The binder covered a patch of a catalase from Actinoplanes where helices and loops lay beside a strand. Arginines and acidic side chains dotted this surface, among a few nonpolar residues and exposed backbone groups. The target sequence may represent just one domain of the protein.

Target sequence: MITCVVHYTIDPSKIEAFERFAREWMRLVTAHGGIHHGYFLPAEGASDKAEALFSFESMAAYERYRTLFGVDAEFVAADRIREESGCVLRYDRTFMRPLLPNG

The starting minibinder, 78 residues long: MKLSKEEKREKFVKKANKIIKLYEKYDVDGKDFILKKLEAALEKGGAPTEEDVQVLYQALAEANDQELRKELRKIIEE

In silico complex, binder last:
């Protein structure tokens, strides 16, 4: 199992649009073989940082899911929320081995 | 209205080369994934397939920086 950690820099004034984008993206990851662990939004400290964590069975499974970006109509529609609102300024991905408390 | 195979090739090569050059300015997550696909399409030759054209839109989706995404859309929509 491999976990993708997405480190977002967002526009805090557009948090509601970011939440709409995140809800759609969580649904799509789950629909395409992923386990989404959630989006984690600003509370204290930096107002412009968010994290998302989701897992796939392998890097090969992640790469198959990745092929849908910019191609699949639902992924395109969800990503248009990000583009039109400008809620995400930038992001980076880190792939990690999960060590979870309940296995 | 309808472009020839050679004209489609020329437009694709021009856009692909602009994207490759654009990625020289940015150190971004996902560029290697897109660059590998673009380089394979350019090396293959001939008129771009539907899959080759889709790589341009995958580059948009993989753009992890708002300004990079704006520049990519301008190139793709030329």
């Amino acid at each position: 199992m491999i976990t993708c950690v997405v480190h977002y820099t967002i526009d805090p004034s557009k948090i509601e649009a970011f939440e709409r984008f995140a809800r759609e993206w969580m649904r799509l990851v789950t629909a395409h073989g992923g386990i989404h662990h959630g989006y984690f939004l600003p509370a204290e400290g930096a107002s412009d940082k968010a994290e998302a964590l989701f897992s796939f069975e392998s890097m090969a499974a992640y790469e198959r899911y990745r092929t849908l970006f910019g191609v699949d109509a639902e992924f395109v529609a969800a990503d248009r929320i990000r583009e039109e609102s400008g809620c995400v300024l930038r992001y980076d991905r880190t792939f990690m081995r999960p060590l979870l408390p309940n296995g | 209205m309808k472009l020839s195979k050679e004209e489609k090739r020329e437009k694709f090569v021009k856009k692909a080369n602009k994207i490759i050059k654009l990625y020289e300015k940015y150190d971004v997550d996902g560029k290697d994934f897109i660059l590998k696909k673009l380089e394979a399409a350019l090396e293959k030759g001939g008129a771009p397939t539907e899959e080759d054209v889709q790589v341009l839109y995958q580059a948009l989706a993989e753009a992890n920086d708002q300004e990079l995404r704006k520049e990519l859309r301008k190139i793709i929509e030329e």

Nothing here was measured: the structures were computed, and every verdict on binding came from a prediction of the interface.

At the outset, the binder's Asp29, Asn64 and Gln66 lined the target's strand from Leu89 to Arg93. Binder Phe33 and Glu62 met target Arg66, while binder Arg69 and Arg73 faced the target helix bearing Asp79 and Glu83. Each round made swaps in the parent sequence, the best design so far, and was judged against it.

The first round changed leucine 60 to aspartate and asparagine 64 to leucine. Predicted affinity was far lower, and no reliable pose emerged. Binder Asn64 had hydrogen-bonded to the backbone of target Tyr91, which a leucine side chain cannot do. Asp60 also brought negative charge near an acidic stretch of the target, so either swap could have been responsible.

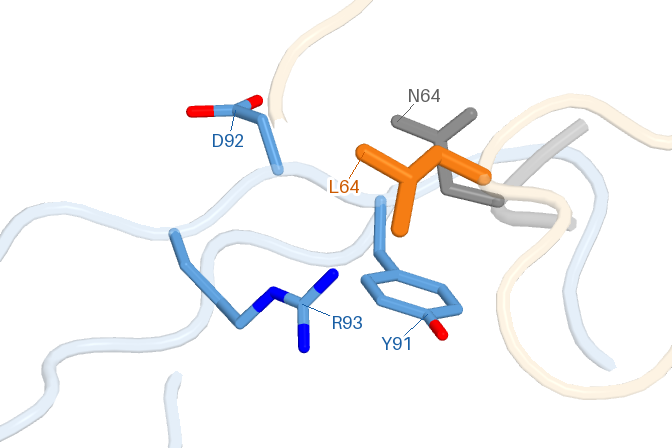
Asparagine 64 to leucine beside target Tyr91, Asp92 and Arg93, with the old side chain gray, the new one orange and target residues blue. Here and below, any dashes link polar atoms that lie close in one sampled model; the text follows the consensus of the predictions, so the two can differ.

Next came phenylalanine 33 to isoleucine and tyrosine 57 to isoleucine, a pair predicted to be damaging. Binder Phe33 had rested against target Arg66, and Tyr57 had grazed target Gly70. The variant could not be placed confidently. Flat rings suit an arginine's flat guanidinium group, and a branched side chain may have been a poor substitute.

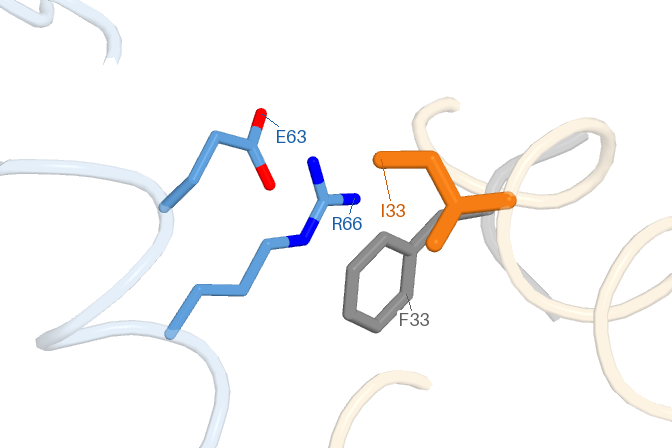
Phenylalanine 33 to isoleucine, overlaid on the parent's pose, near target Glu63 and Arg66.

Round three tried phenylalanine 33 to tyrosine with glutamine 54 to asparagine. Predicted affinity rose, and this became the parent sequence. Binder Tyr33 still lay against target Arg66, and the shorter Asn54 still touched target Val71. The ring had survived with an added hydroxyl, but the unchanged contacts did not explain the gain.

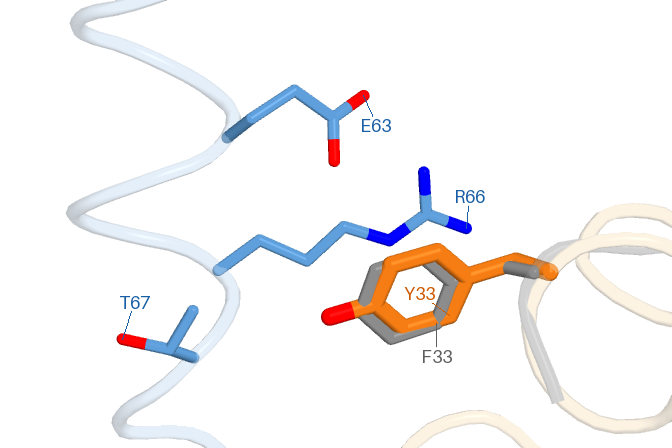
Phenylalanine 33 to tyrosine among target Glu63, Arg66 and Thr67.

Tyrosine 33 to leucine, together with asparagine 64 to glutamine, was predicted to be severely damaging. There was no dependable pose to inspect. Leucine removed the ring beside target Arg66, while glutamine kept the amide but lengthened its reach, perhaps too much for the hydrogen bond to target Tyr91.

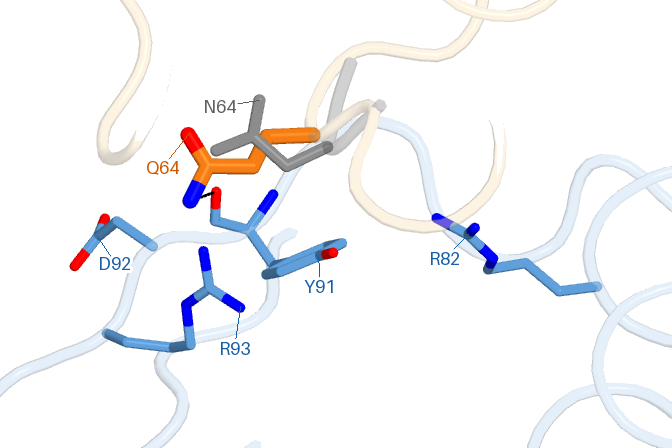
Asparagine 64 to glutamine near target Arg82, Tyr91, Asp92 and Arg93.

In round five, leucine 60 to isoleucine and arginine 73 to leucine lowered predicted affinity sharply. Binder Leu60 had only brushed target Arg82, whereas Arg73 had formed a salt bridge with target Glu83, despite the like charge of target Arg80 nearby. Losing that bridge was a plausible cause, though the variant's placement was too uncertain to tell.

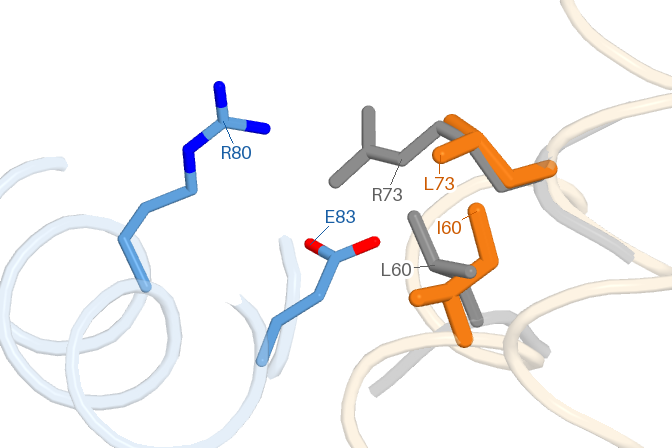
Arginine 73 to leucine and leucine 60 to isoleucine, overlaid on the parent's pose, with target Arg80 and Glu83.

Alanine 63 to aspartate and asparagine 64 to glutamate followed, and predicted affinity fell steeply, with no convincing complex. This binder loop had held target Arg82 through the backbone of Ala63, and target Tyr91 through Asn64. Acids might seem suited to an arginine-rich surface, but target Asp79 and Asp92 were also close, and glutamate lacks asparagine's side-chain hydrogen-bond donor.

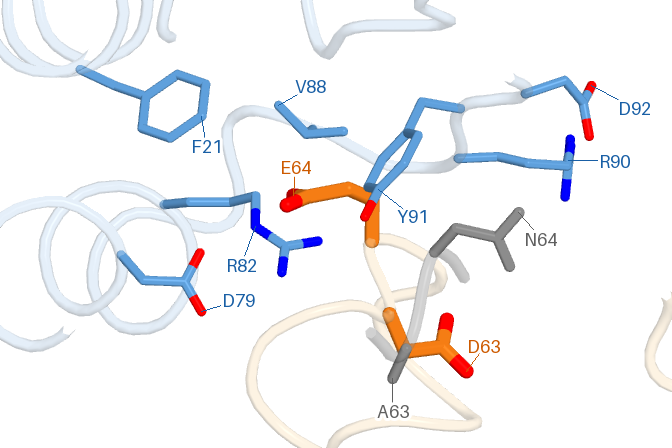
Asparagine 64 to glutamate and alanine 63 to aspartate, overlaid on the parent's pose, with target residues including Asp79, Arg82, Tyr91 and Asp92.

Round seven combined glutamine 58 to asparagine with arginine 69 to lysine. The pair was predicted to be advantageous and was carried forward. Binder Gln58 had bonded to the backbone of target Thr67 and touched Val71; Asn58 bonded to the backbone of Gly70 instead. Binder Lys69 kept the salt bridge to target Asp79, gave up the one to Glu83, and packed against Arg82 as well as Glu83. Shorter side chains may have fitted better, though the credit could not be divided.

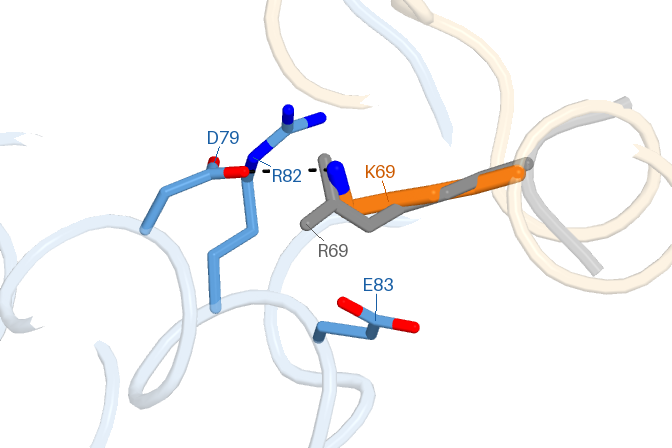
Arginine 69 to lysine facing target Asp79, Arg82 and Glu83.

With leucine 60 to histidine and aspartate 65 to threonine, predicted affinity was higher, and both swaps entered the parent sequence. Binder His60 hydrogen-bonded to target Glu83, turning a marginal nonpolar contact into a polar one that plausibly helped. Thr65, like the aspartate, only skimmed target Leu89 and Arg90. Elsewhere, binder Asn58 gained a bond to the backbone of target Thr67, while binder Gln66 lost contacts with target Gly86 and Leu89.

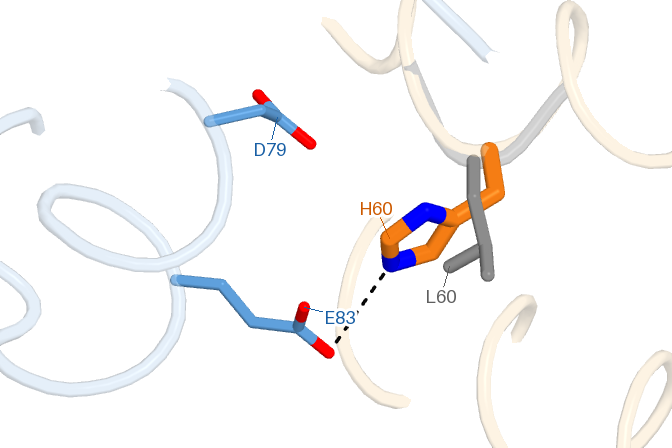
Leucine 60 to histidine beside target Asp79 and Glu83.

Round nine made the swaps aspartate 29 to alanine and tyrosine 33 to leucine, which were predicted to be highly damaging. Binder Asp29 had packed against target Asp92 and Arg93, forming a salt bridge with the arginine and a hydrogen bond to its backbone. Alanine offered only a bond from its own backbone to Arg93. Leu33 left target Arg66 and merely grazed Glu63. The hold on both arginines had apparently weakened together.

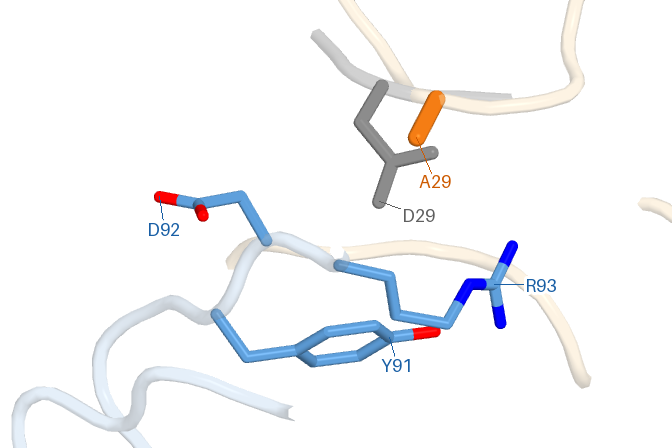
Aspartate 29 to alanine next to target Tyr91, Asp92 and Arg93.

Glycine 30 to asparagine and glutamate 62 to methionine raised predicted affinity, giving a new parent sequence. Where glycine had hardly reached the target, binder Asn30 hydrogen-bonded to target Arg66, Tyr91 and Arg93. Binder Met62 surrendered glutamate's salt bridges to those arginines, but packed against Arg66 and kept the backbone bond to Tyr91. An amide can both donate and accept hydrogen bonds, and this new network may have outweighed the lost charge pairing.

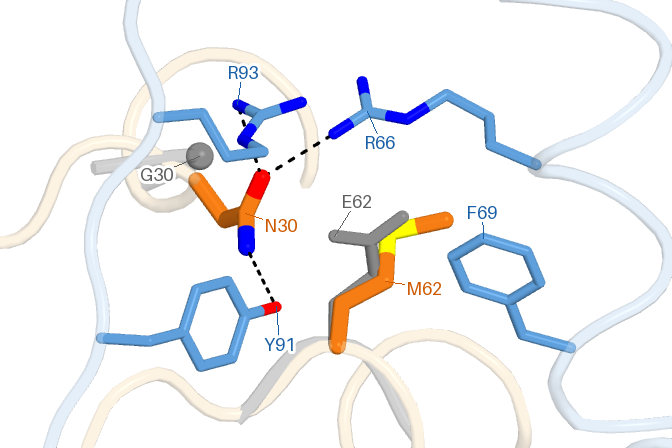
Glutamate 62 to methionine and glycine 30 to asparagine among target Arg66, Phe69, Tyr91 and Arg93.

Round eleven, tyrosine 57 to phenylalanine with threonine 65 to isoleucine, gave much lower predicted affinity. Binder Phe57 still sat against target Gly70, but Ile65 scarcely reached target Arg90, where Thr65 had by now been packing. The unaltered binder Asn30 also lost its hydrogen bonds, suggesting that modest swaps could disturb contacts elsewhere.

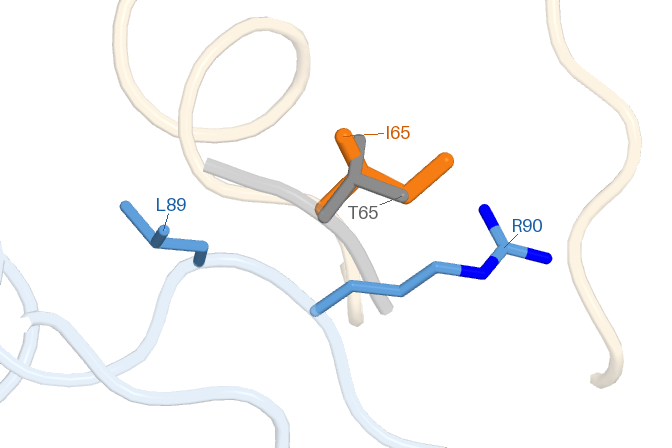
Threonine 65 to isoleucine beside target Leu89 and Arg90.

Predicted affinity also dropped heavily with threonine 65 to leucine and glutamate 67 to lysine, and no trustworthy pose was found. Binder Thr65 had leaned on target Arg90, while Glu67 had been at the fringe of target Leu89. A larger nonpolar loop residue, or a charge reversal near the target's arginines, might have been to blame.

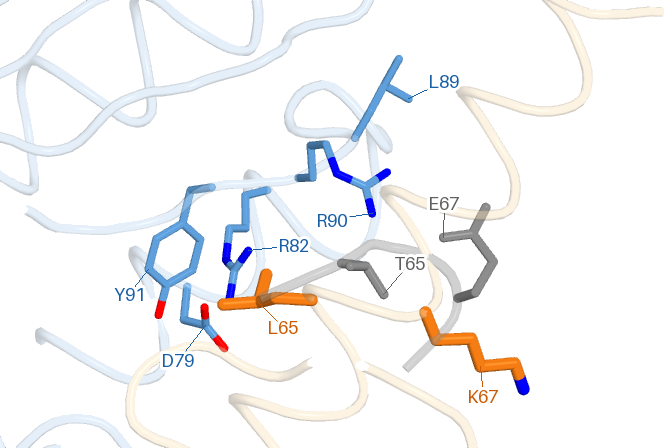
Threonine 65 to leucine and glutamate 67 to lysine, overlaid on the parent's pose, near target Arg82, Leu89, Arg90 and Tyr91.

Round thirteen changed asparagine 30 to glutamine and asparagine 58 to aspartate, and was predicted to be strongly damaging. Binder Gln30 still bonded to target Arg66 but no longer to Tyr91 or Arg93. Asp58 kept a bond to the backbone of target Gly70 and lost Thr67. Both results fitted a need for precise geometry: glutamine is longer, and aspartate cannot donate to a backbone carbonyl.

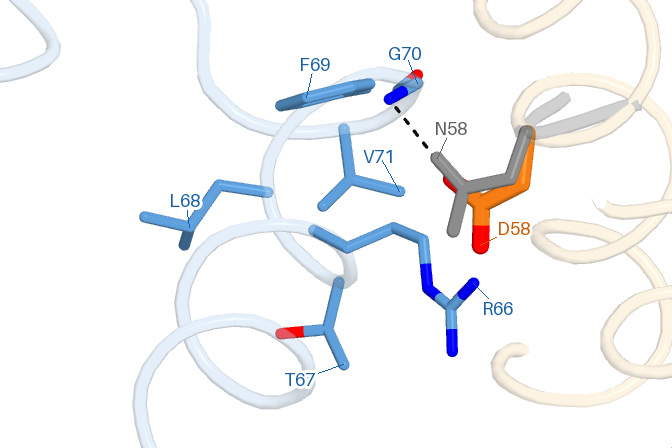
Asparagine 58 to aspartate along the target stretch from Arg66 to Val71.

For tyrosine 33 to phenylalanine with glutamate 67 to serine, predicted affinity was far lower. Binder Phe33 still packed against target Arg66, and Ser67 made no lasting contact. Binder Asn30 lost its bond to target Tyr91, and the backbone bonds of binder Asn58 and Gln66 shifted partners. These small changes did not readily explain so large a loss.

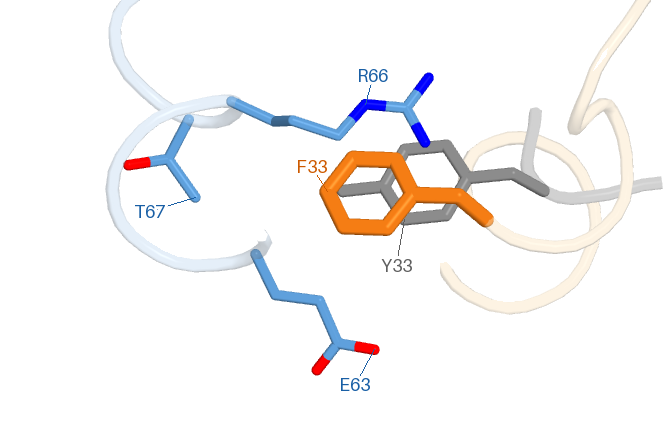
Tyrosine 33 to phenylalanine near target Glu63, Arg66 and Thr67.

Methionine 62 to tyrosine and glutamine 66 to lysine were together predicted to be very damaging, leaving the pose unresolved. Binder Met62 had lain against target Arg66, where a rigid ring may have been too bulky. Binder Gln66 had bonded to the backbones of target Gly86 and Leu89, and lysine would have replaced its amide with a positive charge.

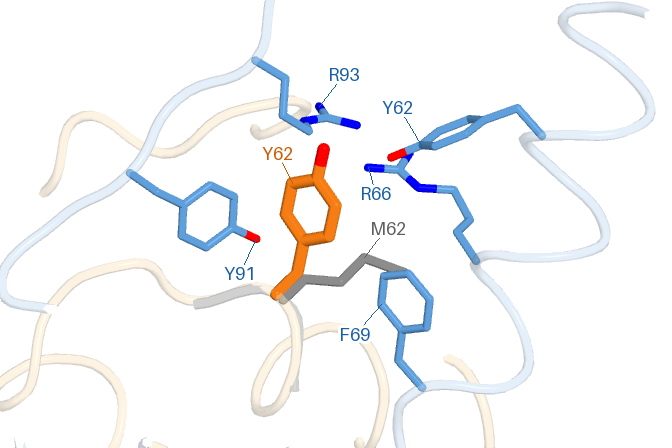
Methionine 62 to tyrosine, overlaid on the parent's pose, among the target's Tyr62, Arg66, Phe69, Tyr91 and Arg93.

Round sixteen returned asparagine 30 to glycine and lysine 69 to arginine, at a large cost in predicted affinity. Binder Arg69 regained its salt bridge to target Glu83, but Gly30 could not supply asparagine's hydrogen bonds. Binder Tyr33 also slipped off target Arg66, and Asp29 lost some of its hold on the strand. The extra bridge evidently did not compensate.

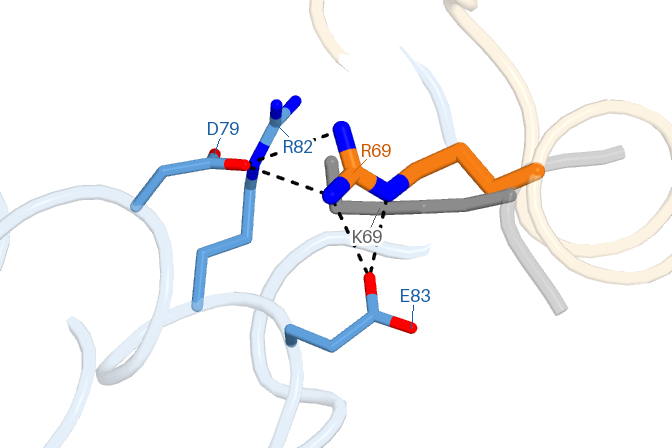
Lysine 69 to arginine with target Asp79, Arg82 and Glu83.

Aspartate 29 to histidine, paired with histidine 60 to tyrosine, left predicted affinity much lower. Binder Tyr60 preserved the hydrogen bond to target Glu83 and added packing there. His29, however, touched only target Asp92, having lost both the salt bridge and the hydrogen bond to Arg93. The missing acid was therefore the likelier cause.

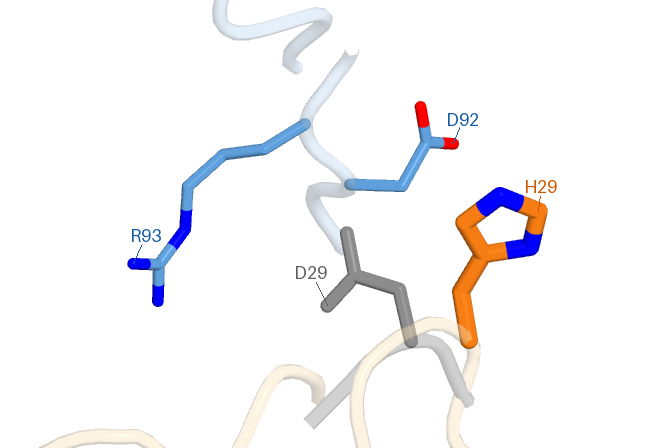
Aspartate 29 to histidine beside target Asp92 and Arg93.

Round eighteen introduced tyrosine 57 to tryptophan and histidine 60 to arginine, which were predicted to be severely damaging. No credible pose resulted. Binder Tyr57 had packed against target Gly70 and His60 had bonded to target Glu83. Arginine could in principle pair with that glutamate, but both replacements were larger and may have crowded the interface.

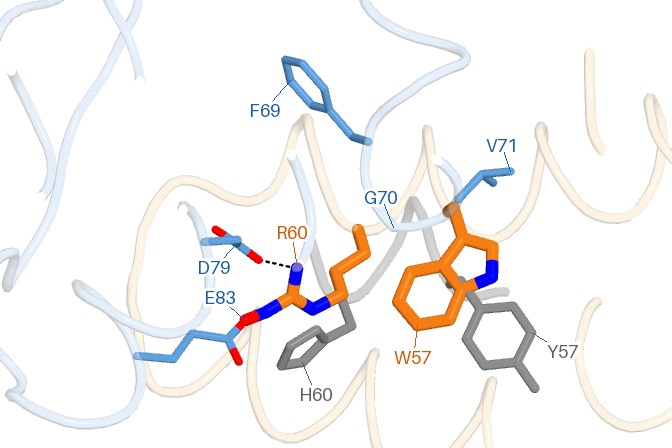
Histidine 60 to arginine and tyrosine 57 to tryptophan with target Phe69, Gly70, Val71, Asp79 and Glu83.

The best design overall was the one from round ten, with a confidently modelled interface and far higher predicted affinity than the start. It carried Asn30, Tyr33, Asn54, Asn58, His60, Met62, Thr65 and Lys69.

Final sequence: MKLSKEEKREKFVKKANKIIKLYEKYDVDNKDYILKKLEAALEKGGAPTEEDVNVLYNAHAMANTQELKKELRKIIEE

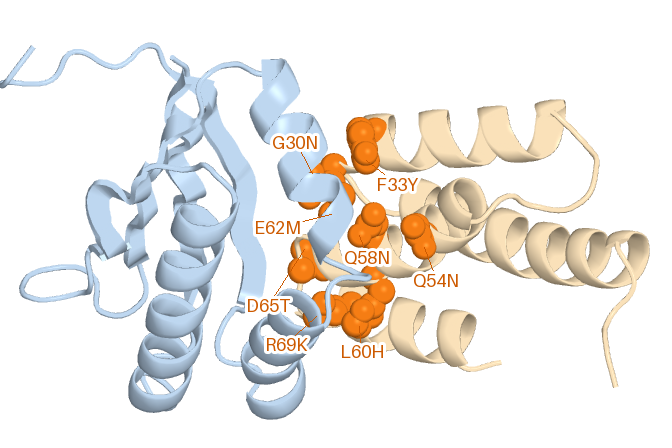
The whole final complex, with the target pale blue, the binder pale orange and side chains that differ from the start as orange spheres.

Because swaps always came in pairs, preferences at single positions remained inferences. Around target Arg66, Tyr91 and Arg93, the predictions favored an acid at binder position 29, a short amide at 30, tyrosine at 33 and flexible methionine at 62. Along the target's strand they favored the binder's Asn64 and Gln66 for hydrogen bonds to backbone, with small, polar Thr65 between them. Target Thr67 to Val71 suited the binder's Asn54, Tyr57 and Asn58, while target Asp79 and Glu83 suited its His60, Lys69 and Arg73.

The predictions argued against removing the acid at binder position 29, lengthening the asparagine at 30, replacing the one at 64, putting aliphatic residues at 33 or 65, and adding bulk at 57, 60 or 62. Overall, they favored compact, well-placed hydrogen-bonding side chains over simply adding charge or size.